Side-chain replacements in a minibinder for Rho GTPase-activating protein 15

An arginine projecting from a loop is the landmark of this site on the Rho-GAP domain of bovine Rho GTPase-activating protein 15. Beside it, helices present a mix of nonpolar, polar and charged side chains.

Target sequence: SHLHTLCEREKSTVPRFVKQCIEAVEKRGLDVDGIYRVSGNLATIQKLRFIVNQEEKLNLDDSQWEDIHVVTGALKMFFRDLPEPLFPYSFFEQFVEAIKKQDNNTRIEAIKSLVQKLPPPNRDTMKVLFGHLTKIVARASKNLMSTHSLGIVFGPTLLRAEDESGNMAVHMVYQNQIAELMLSAYDQIF

Starting binder, 87 residues: SLEEAKEKFANASHEEMKLLVSILVELERILEEDSGEDDDLDEFERKMYEQGRSEFRAFIENYSKKHADEYGGFEELDDFIEYMQNN

Predicted complex (target, then binder):
């Protein structure tokens, strides 16, 4: 389902699954080496994906989900599976133009302005997700995940160009920089 | 286009090249951690990270050769990568 359709059904601006994954990771994953970078067992991730897609009742405290890398893997897959990415296609080039600005304060203000124009499901889900990721960065001495590392993991996961005419490496640079800035300047953007 | 990307990265500043190197190093770290037999990365992630690694290595190698006067010639790409991480 598209993000807005799912959120309408749940009567929320943040998908329940996103909140459940974040809660689980904040409970038992903040000090885990390589959180979000390390992959969990793919078959178990696909099982979790199926339950979520069927909109079945889910308890991430159940022992079958004890491997936190399954939870983070499923969350990343949730964002990749959206028919339109968290950063909507119509905003992609605007975010790219914003990150290209030379002055850091100008980049932050441009990104902040774009975030404020997003539909509420996109904006609110970003706020919750990146807020969570700042807690991961706060524990980088234990989990070894920096804003740079999370940017690389989440950049391509959250942003895609609608057409594939551009170079992949060029897009990855911008995707990583956008995600990294939203992390490093979280309090200023949100 | 690929041609535009080649020119962009060939003319990158020192700091832009450090960024590309830092991305490459992280991509290689992700791919090394996935080397287990159980296919832990899904097919989409694996293809994306592998293609990224290949493209970044090619662009960085081209940059190193184009700017050999500035950096000195590096016989191995990995030596240039290590230099950029430390300088």
């Amino acid at each position: 389902s598209h993000l807005h359709t799912l959120c309408e059904r749940e009567k929320s601006t943040v998908p329940r699954f996103v909140k459940q994954c974040i809660e689980a990771v904040e409970k038992r994953g903040l000090d885990v080496d390589g959180i979000y970078r390390v992959s969990g067992n793919l078959a178990t991730i696909q099982k979790l994906r199926f339950i979520v897609n069927q909109e079945e009742k889910l308890n991430l405290d159940d022992s079958q989900w004890e491997d936190i890398h399954v939870v983070t893997g499923a969350l990343k897959m949730f964002f990749r599976d959206l028919p339109e990415p968290l950063f909507p296609y119509s905003f992609f080039e605007q975010f790219v133009e914003a990150i290209k600005k030379q002055d850091n304060n100008t980049r932050i203000e441009a990104i902040k302005s774009l975030v404020q124009k997003l539909p509420p499901p996109n904006r609110d889900t970003m706020k919750v997700l990146f807020g969570h990721l700042t807690k991961i960065v706060a524990r980088a001495s234990k989990n070894l995940m920096s804003t740079h590392s999370l940017g690389i993991v989440f950049g391509p996961t959250l942003l895609r160009a609608e057409d594939e005419s551009g170079n992949m490496a060029v897009h990855m640079v911008y995707q990583n920089q956008i995600a990294e800035l939203m992390l490093s300047a979280y309090d200023q953007i949100f | 286009s690929l041609e535009e990307a080649k020119e962009k990265f060939a003319n990158a500043s020192h700091e832009e090249m450090k960024l590309l190197v830092s991305i490459l190093v992280e991509l290689e770290r992700i791919l090394e951690e996935d080397s287990g037999e159980d296919d832990d990365l899904d097919e989409f992630e694996r293809k994306m990270y592998e293609q990224g690694r290949s493209e970044f290595r090619a662009f960085i190698e081209n940059y190193s050769k184009k700017h050999a006067d500035e950096y000195g010639g590096f016989e191995e790409l990995d030596d240039f990568i290590e230099y950029m991480q430390n300088n």

All structures and effects on binding are computed estimates, untested by experiment. Each variant is made from the best design so far, called the template, and compared with it.

1. Might the E26Y variant be expected to bind more poorly? Yes, far poorer binding is expected. In the binder's second helix, E26 hydrogen-bonds to target S149 and rests against I152. Tyrosine instead reaches target V173 and N176, and the binder shifts, suggesting that the ring does not fit the glutamate's place.

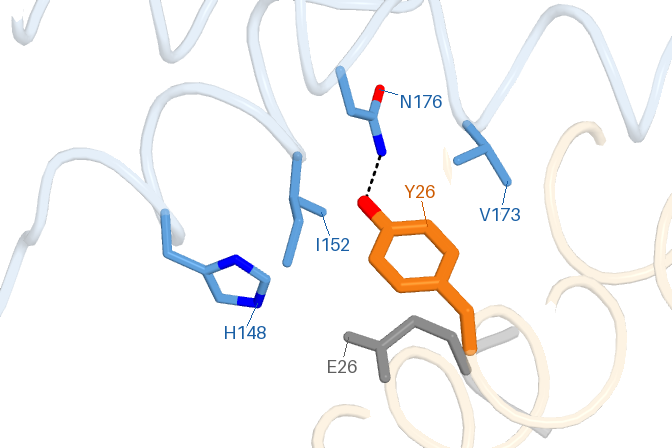
E26Y near target H148, I152, V173 and N176, with the old binder overlaid on the new pose (old side chain gray, new orange, target blue). In every panel, a dashed line is a polar contact in that particular model; the text follows the consensus of the predictions, so the two can differ.

2. Is D42I predicted to be a better binder, a worse one, or equivalent? About equivalent, so the template stays. This loop residue trades a salt bridge with target R80 and contact with M77 for nonpolar contact with target L42. New contacts from neighboring loop residues may offset the loss.

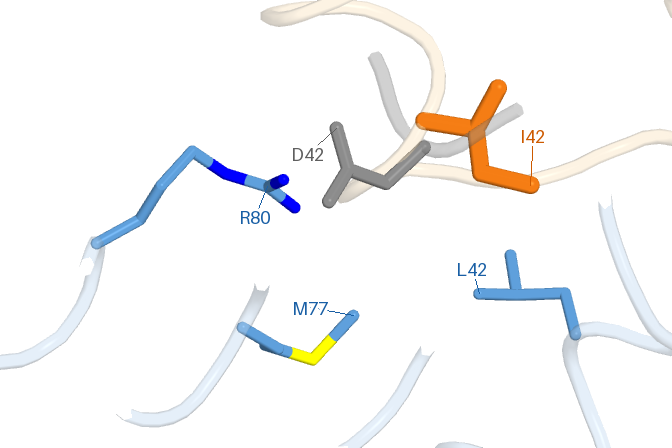
D42I with target L42, M77 and R80.

3. Does S1L/E26W lose predicted affinity? Yes, it does. The backbone of binder L1 bonds to target N167, and W26 keeps a hydrogen bond to target S149 while reaching R37 and V153. However, binder S22 and I23 lose target H148 and I152, respectively. Crowding by tryptophan is plausible, though the two replacements are not separated.

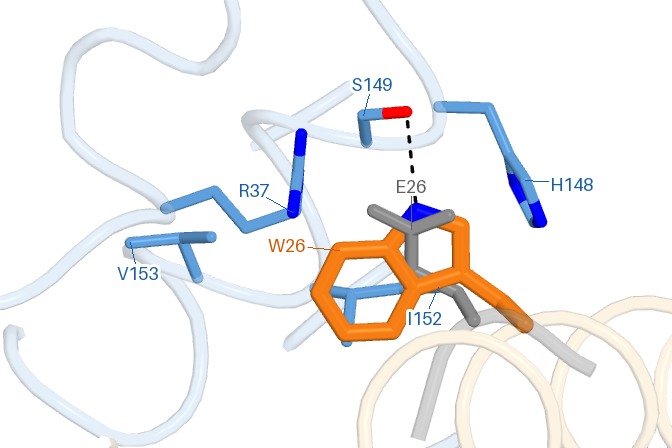
E26W with target R37, H148, S149, I152 and V153.

4. Does L19Y enhance modeled binding? Yes, and it becomes the template. Leucine, in the second helix, meets only target Q177. Tyrosine keeps that contact, adds H148, V173 and E180, and hydrogen-bonds to E180. A broad ring with a hydroxyl tip appears to suit this partly polar patch.

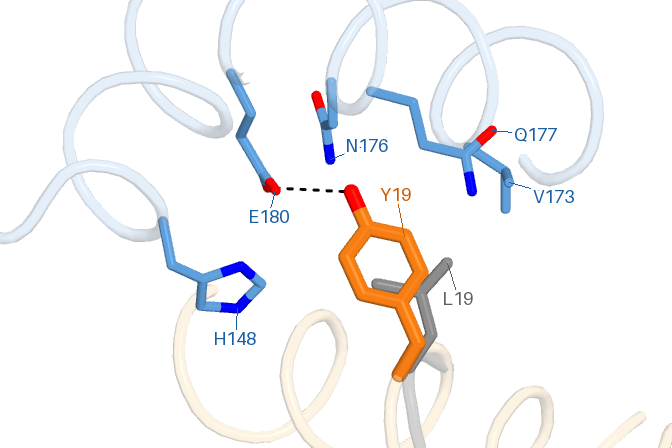
L19Y with target H148, V173, Q177 and E180.

5. Does D39S do anything to predicted binding? Yes, it strengthens it slightly and is carried forward. The binder's loop aspartate only grazes target S39, G40 and N41, and serine has no lasting partner. The contacts do not explain the gain.

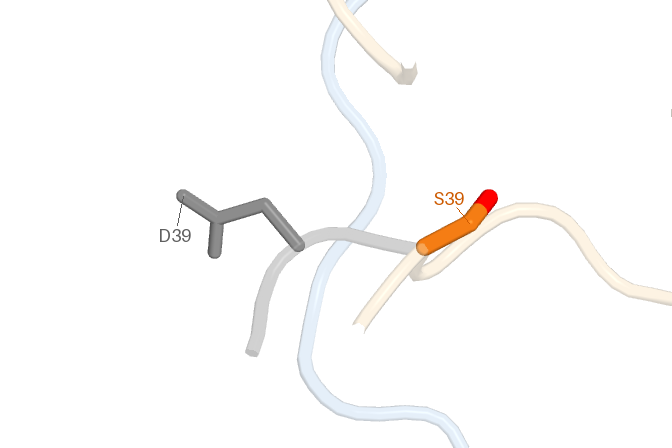
D39S, with the old binder overlaid on the new pose and no target residue close enough to draw.

6. Might Y19I/S64A be expected to bind more poorly? Yes, poorer binding is expected. Isoleucine merely brushes target Q177, giving up the ring's other contacts and its bond to E180. Binder position 64, in the third helix, has no steady target contact either way, so position 19 is the likelier cause.

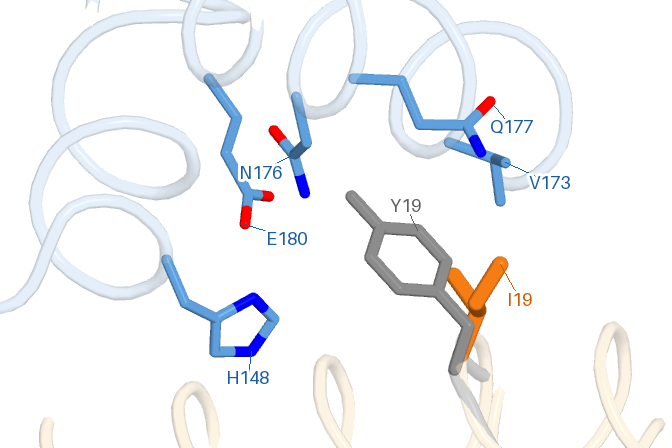
Y19I with target H148, V173, Q177 and E180.

7. How does S22V/L41H compare in the model: better, worse, or equivalent? Roughly equivalent, and it is not kept. Valine stays against target H148 but loses serine's hydrogen bonds. In the binder's loop, histidine bonds to target R49 and meets M77, while binder D42 loses its salt bridge. Gains and losses may cancel.

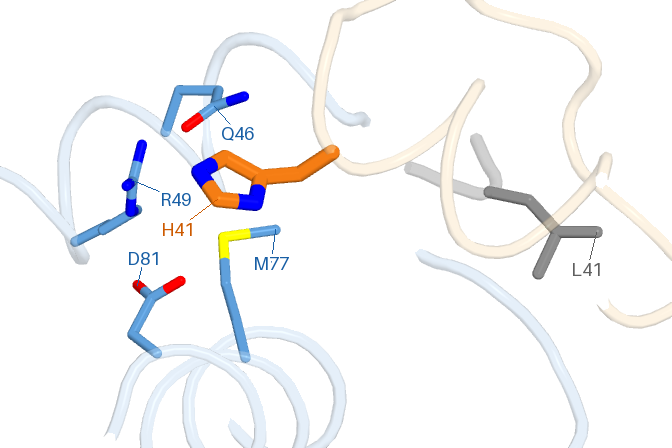
L41H near target Q46, R49, M77 and D81, with the old binder overlaid on the new pose.

8. Does Y19I alone lose predicted affinity? Yes, even without S64A. Contacts from this position to target H148, V173 and E180 again disappear. The short, branched side chain probably cannot span the patch, and it has no hydroxyl to offer E180.

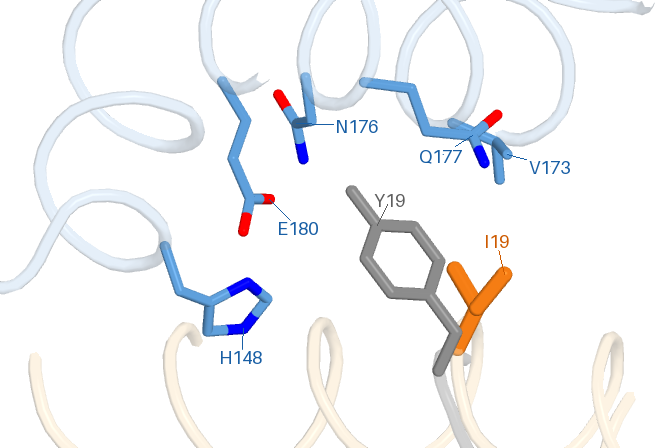
The single replacement Y19I with target H148, V173, Q177 and E180.

9. Does Y49L/E55F enhance computed binding? No, it reduces it greatly. In the third helix, leucine loses tyrosine's faint contact with target I152 and V153. Phenylalanine lies against target M168 and A169 but cannot reproduce glutamate's hydrogen bond to the A169 backbone. Leaving that backbone unpaired may be costly, although either replacement could be responsible.

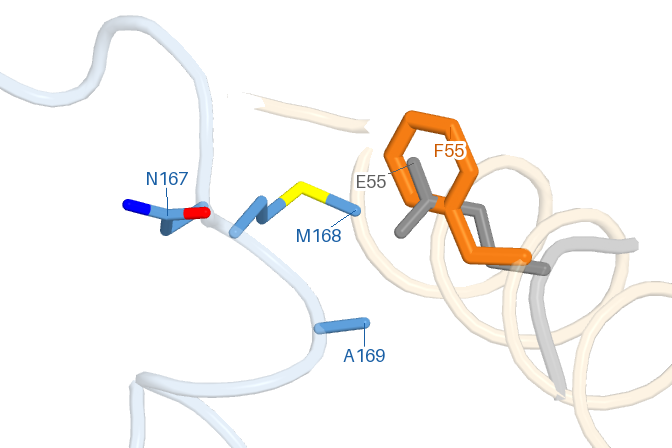
E55F with target N167, M168 and A169.

10. Does Q51Y change predicted binding at all? Yes, it weakens it. Both side chains touch target M168 from the third helix, so the ring finds no new partner. Elsewhere, binder F9 and D42 lose contacts while K8 and D40 gain some, leaving no clear cause.

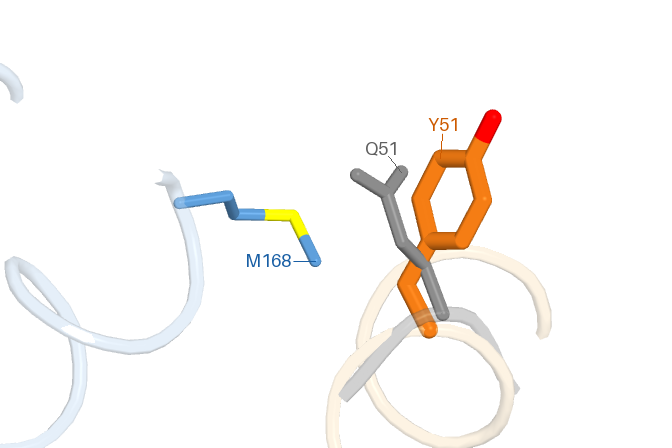
Q51Y beside target M168.

11. Might L27I/D34N/D40Q be expected to bind more poorly? No, it should bind better, and all three replacements enter the template. Binder I27 keeps leucine's contact with target M172. Further along the second helix, N34 bonds to the backbone of target R37 and S39, where aspartate had no steady partner. Binder position 40, formerly just resting against target S39, now forms backbone hydrogen bonds with S39 and G40 and touches L42. Neutral amides, which both donate and accept hydrogen bonds, may suit this target loop better than carboxylates, but no replacement is tested alone.

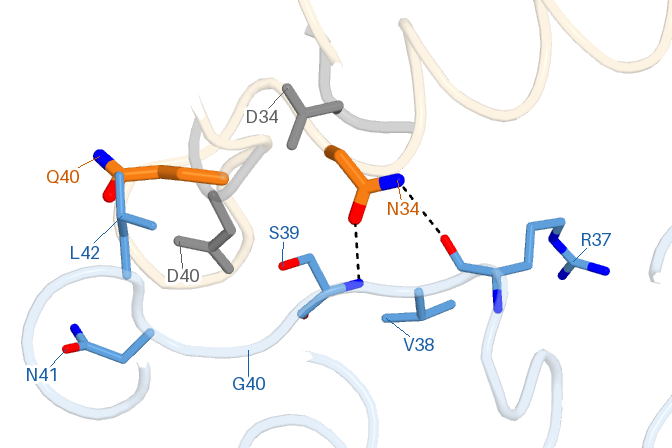
D40Q and D34N along the target loop from R37 to L42.

12. Is F44Y modeled as better, worse, or equivalent? About equivalent, so phenylalanine stays. Either ring lies against target R80 from the third helix, and the added hydroxyl finds no hydrogen-bond partner on the target.

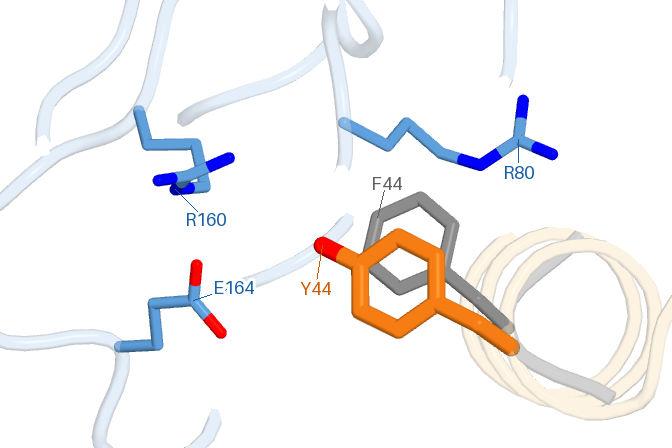
F44Y with target R80, R160 and E164.

13. Does N11G lose predicted affinity? No, affinity is about preserved, and the template is unchanged. Neither residue at this binder loop position engages the target steadily, which probably explains the tolerance.

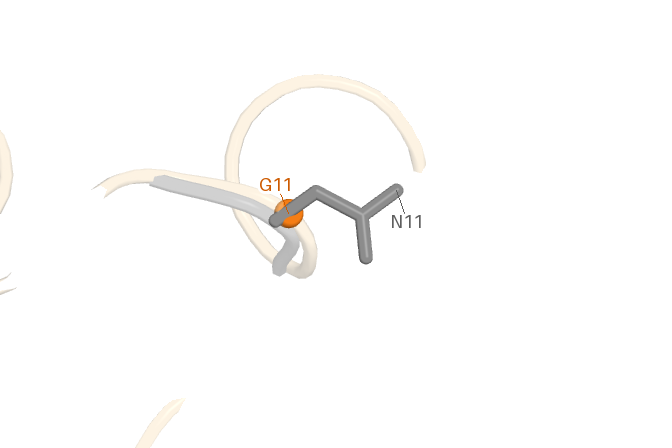
N11G, with no target residue close enough to draw.

14. Does S39A/F59I enhance modeled binding? Yes, slightly, and the pair is kept. Binder position 39 gives up a hydrogen bond to the backbone of target S39. In the third helix, isoleucine only skims target A169, where phenylalanine met both N167 and A169. These reduced contacts do not account for the gain, and neither replacement can be credited alone.

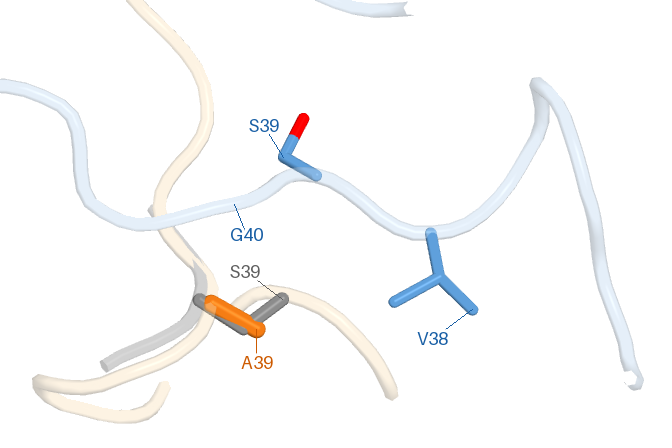
Binder S39A beside target V38, S39 and G40.

15. Does G36S/F44Y/D79A do anything to predicted binding? Not really, and the template stands. Tyrosine again takes over phenylalanine's contact with target R80. Binder positions 36, in a loop, and 79, in the fourth helix, have no lasting target contact before or after.

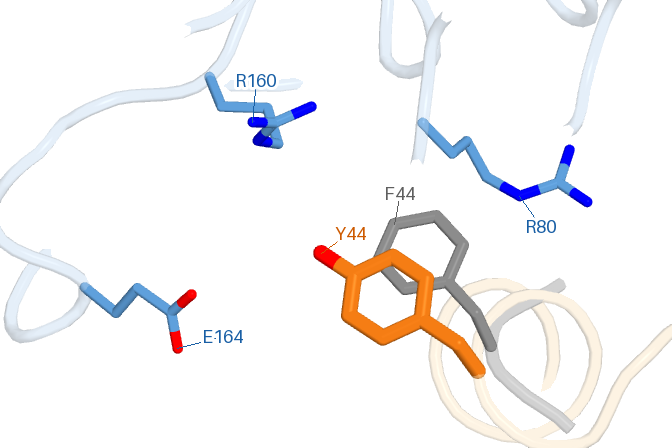
F44Y in the triple variant, with target R80, R160 and E164.

The best design is variant 14, which differs from the start by L19Y/L27I/D34N/D39A/D40Q/F59I. It is predicted to bind far better than the start, with a confidently modeled interface.

Its sequence: SLEEAKEKFANASHEEMKYLVSILVEIERILEENSGEDAQLDEFERKMYEQGRSEFRAIIENYSKKHADEYGGFEELDDFIEYMQNN

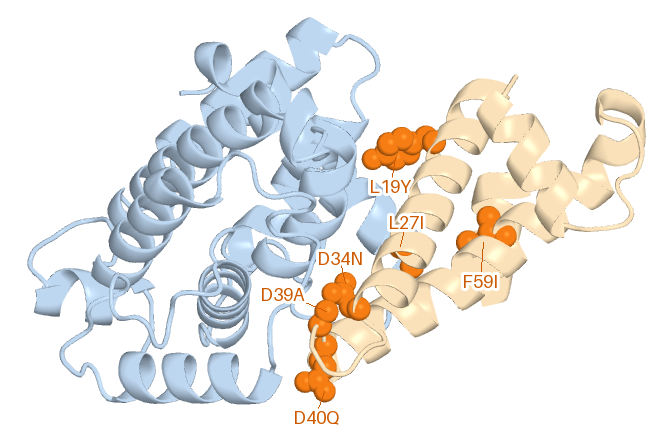
The final complex, with the target pale blue, the binder pale orange and side chains that differ from the start as orange spheres.

The predictions favor an interface carried by the binder's second and third helices and the loop between them. Position 19 does best with tyrosine, reaching target H148, Q177 and E180, and position 26 with glutamate, bonded to target S149. Binder N34 and Q40, favored together with I27, pair with the backbone of the loop bearing target R37. Binder E55 bonds to the target backbone at M168 and A169, and Y49 to that of I152.

Nonpolar binder residues I23, I27, M48 and F56 cover target I152, P156, M168, M172 and V173, while binder E33 and E45 form salt bridges with target R37 and with K76 and R80, respectively. Of these binder positions, only 27 is varied here.

The predictions argue against large aromatics at binder position 26, leucine or isoleucine at 19, tyrosine at 51, and the Y49L/E55F pair. Added bulk looks most useful where it reaches new partners and preserves the hydrogen bonds already in place.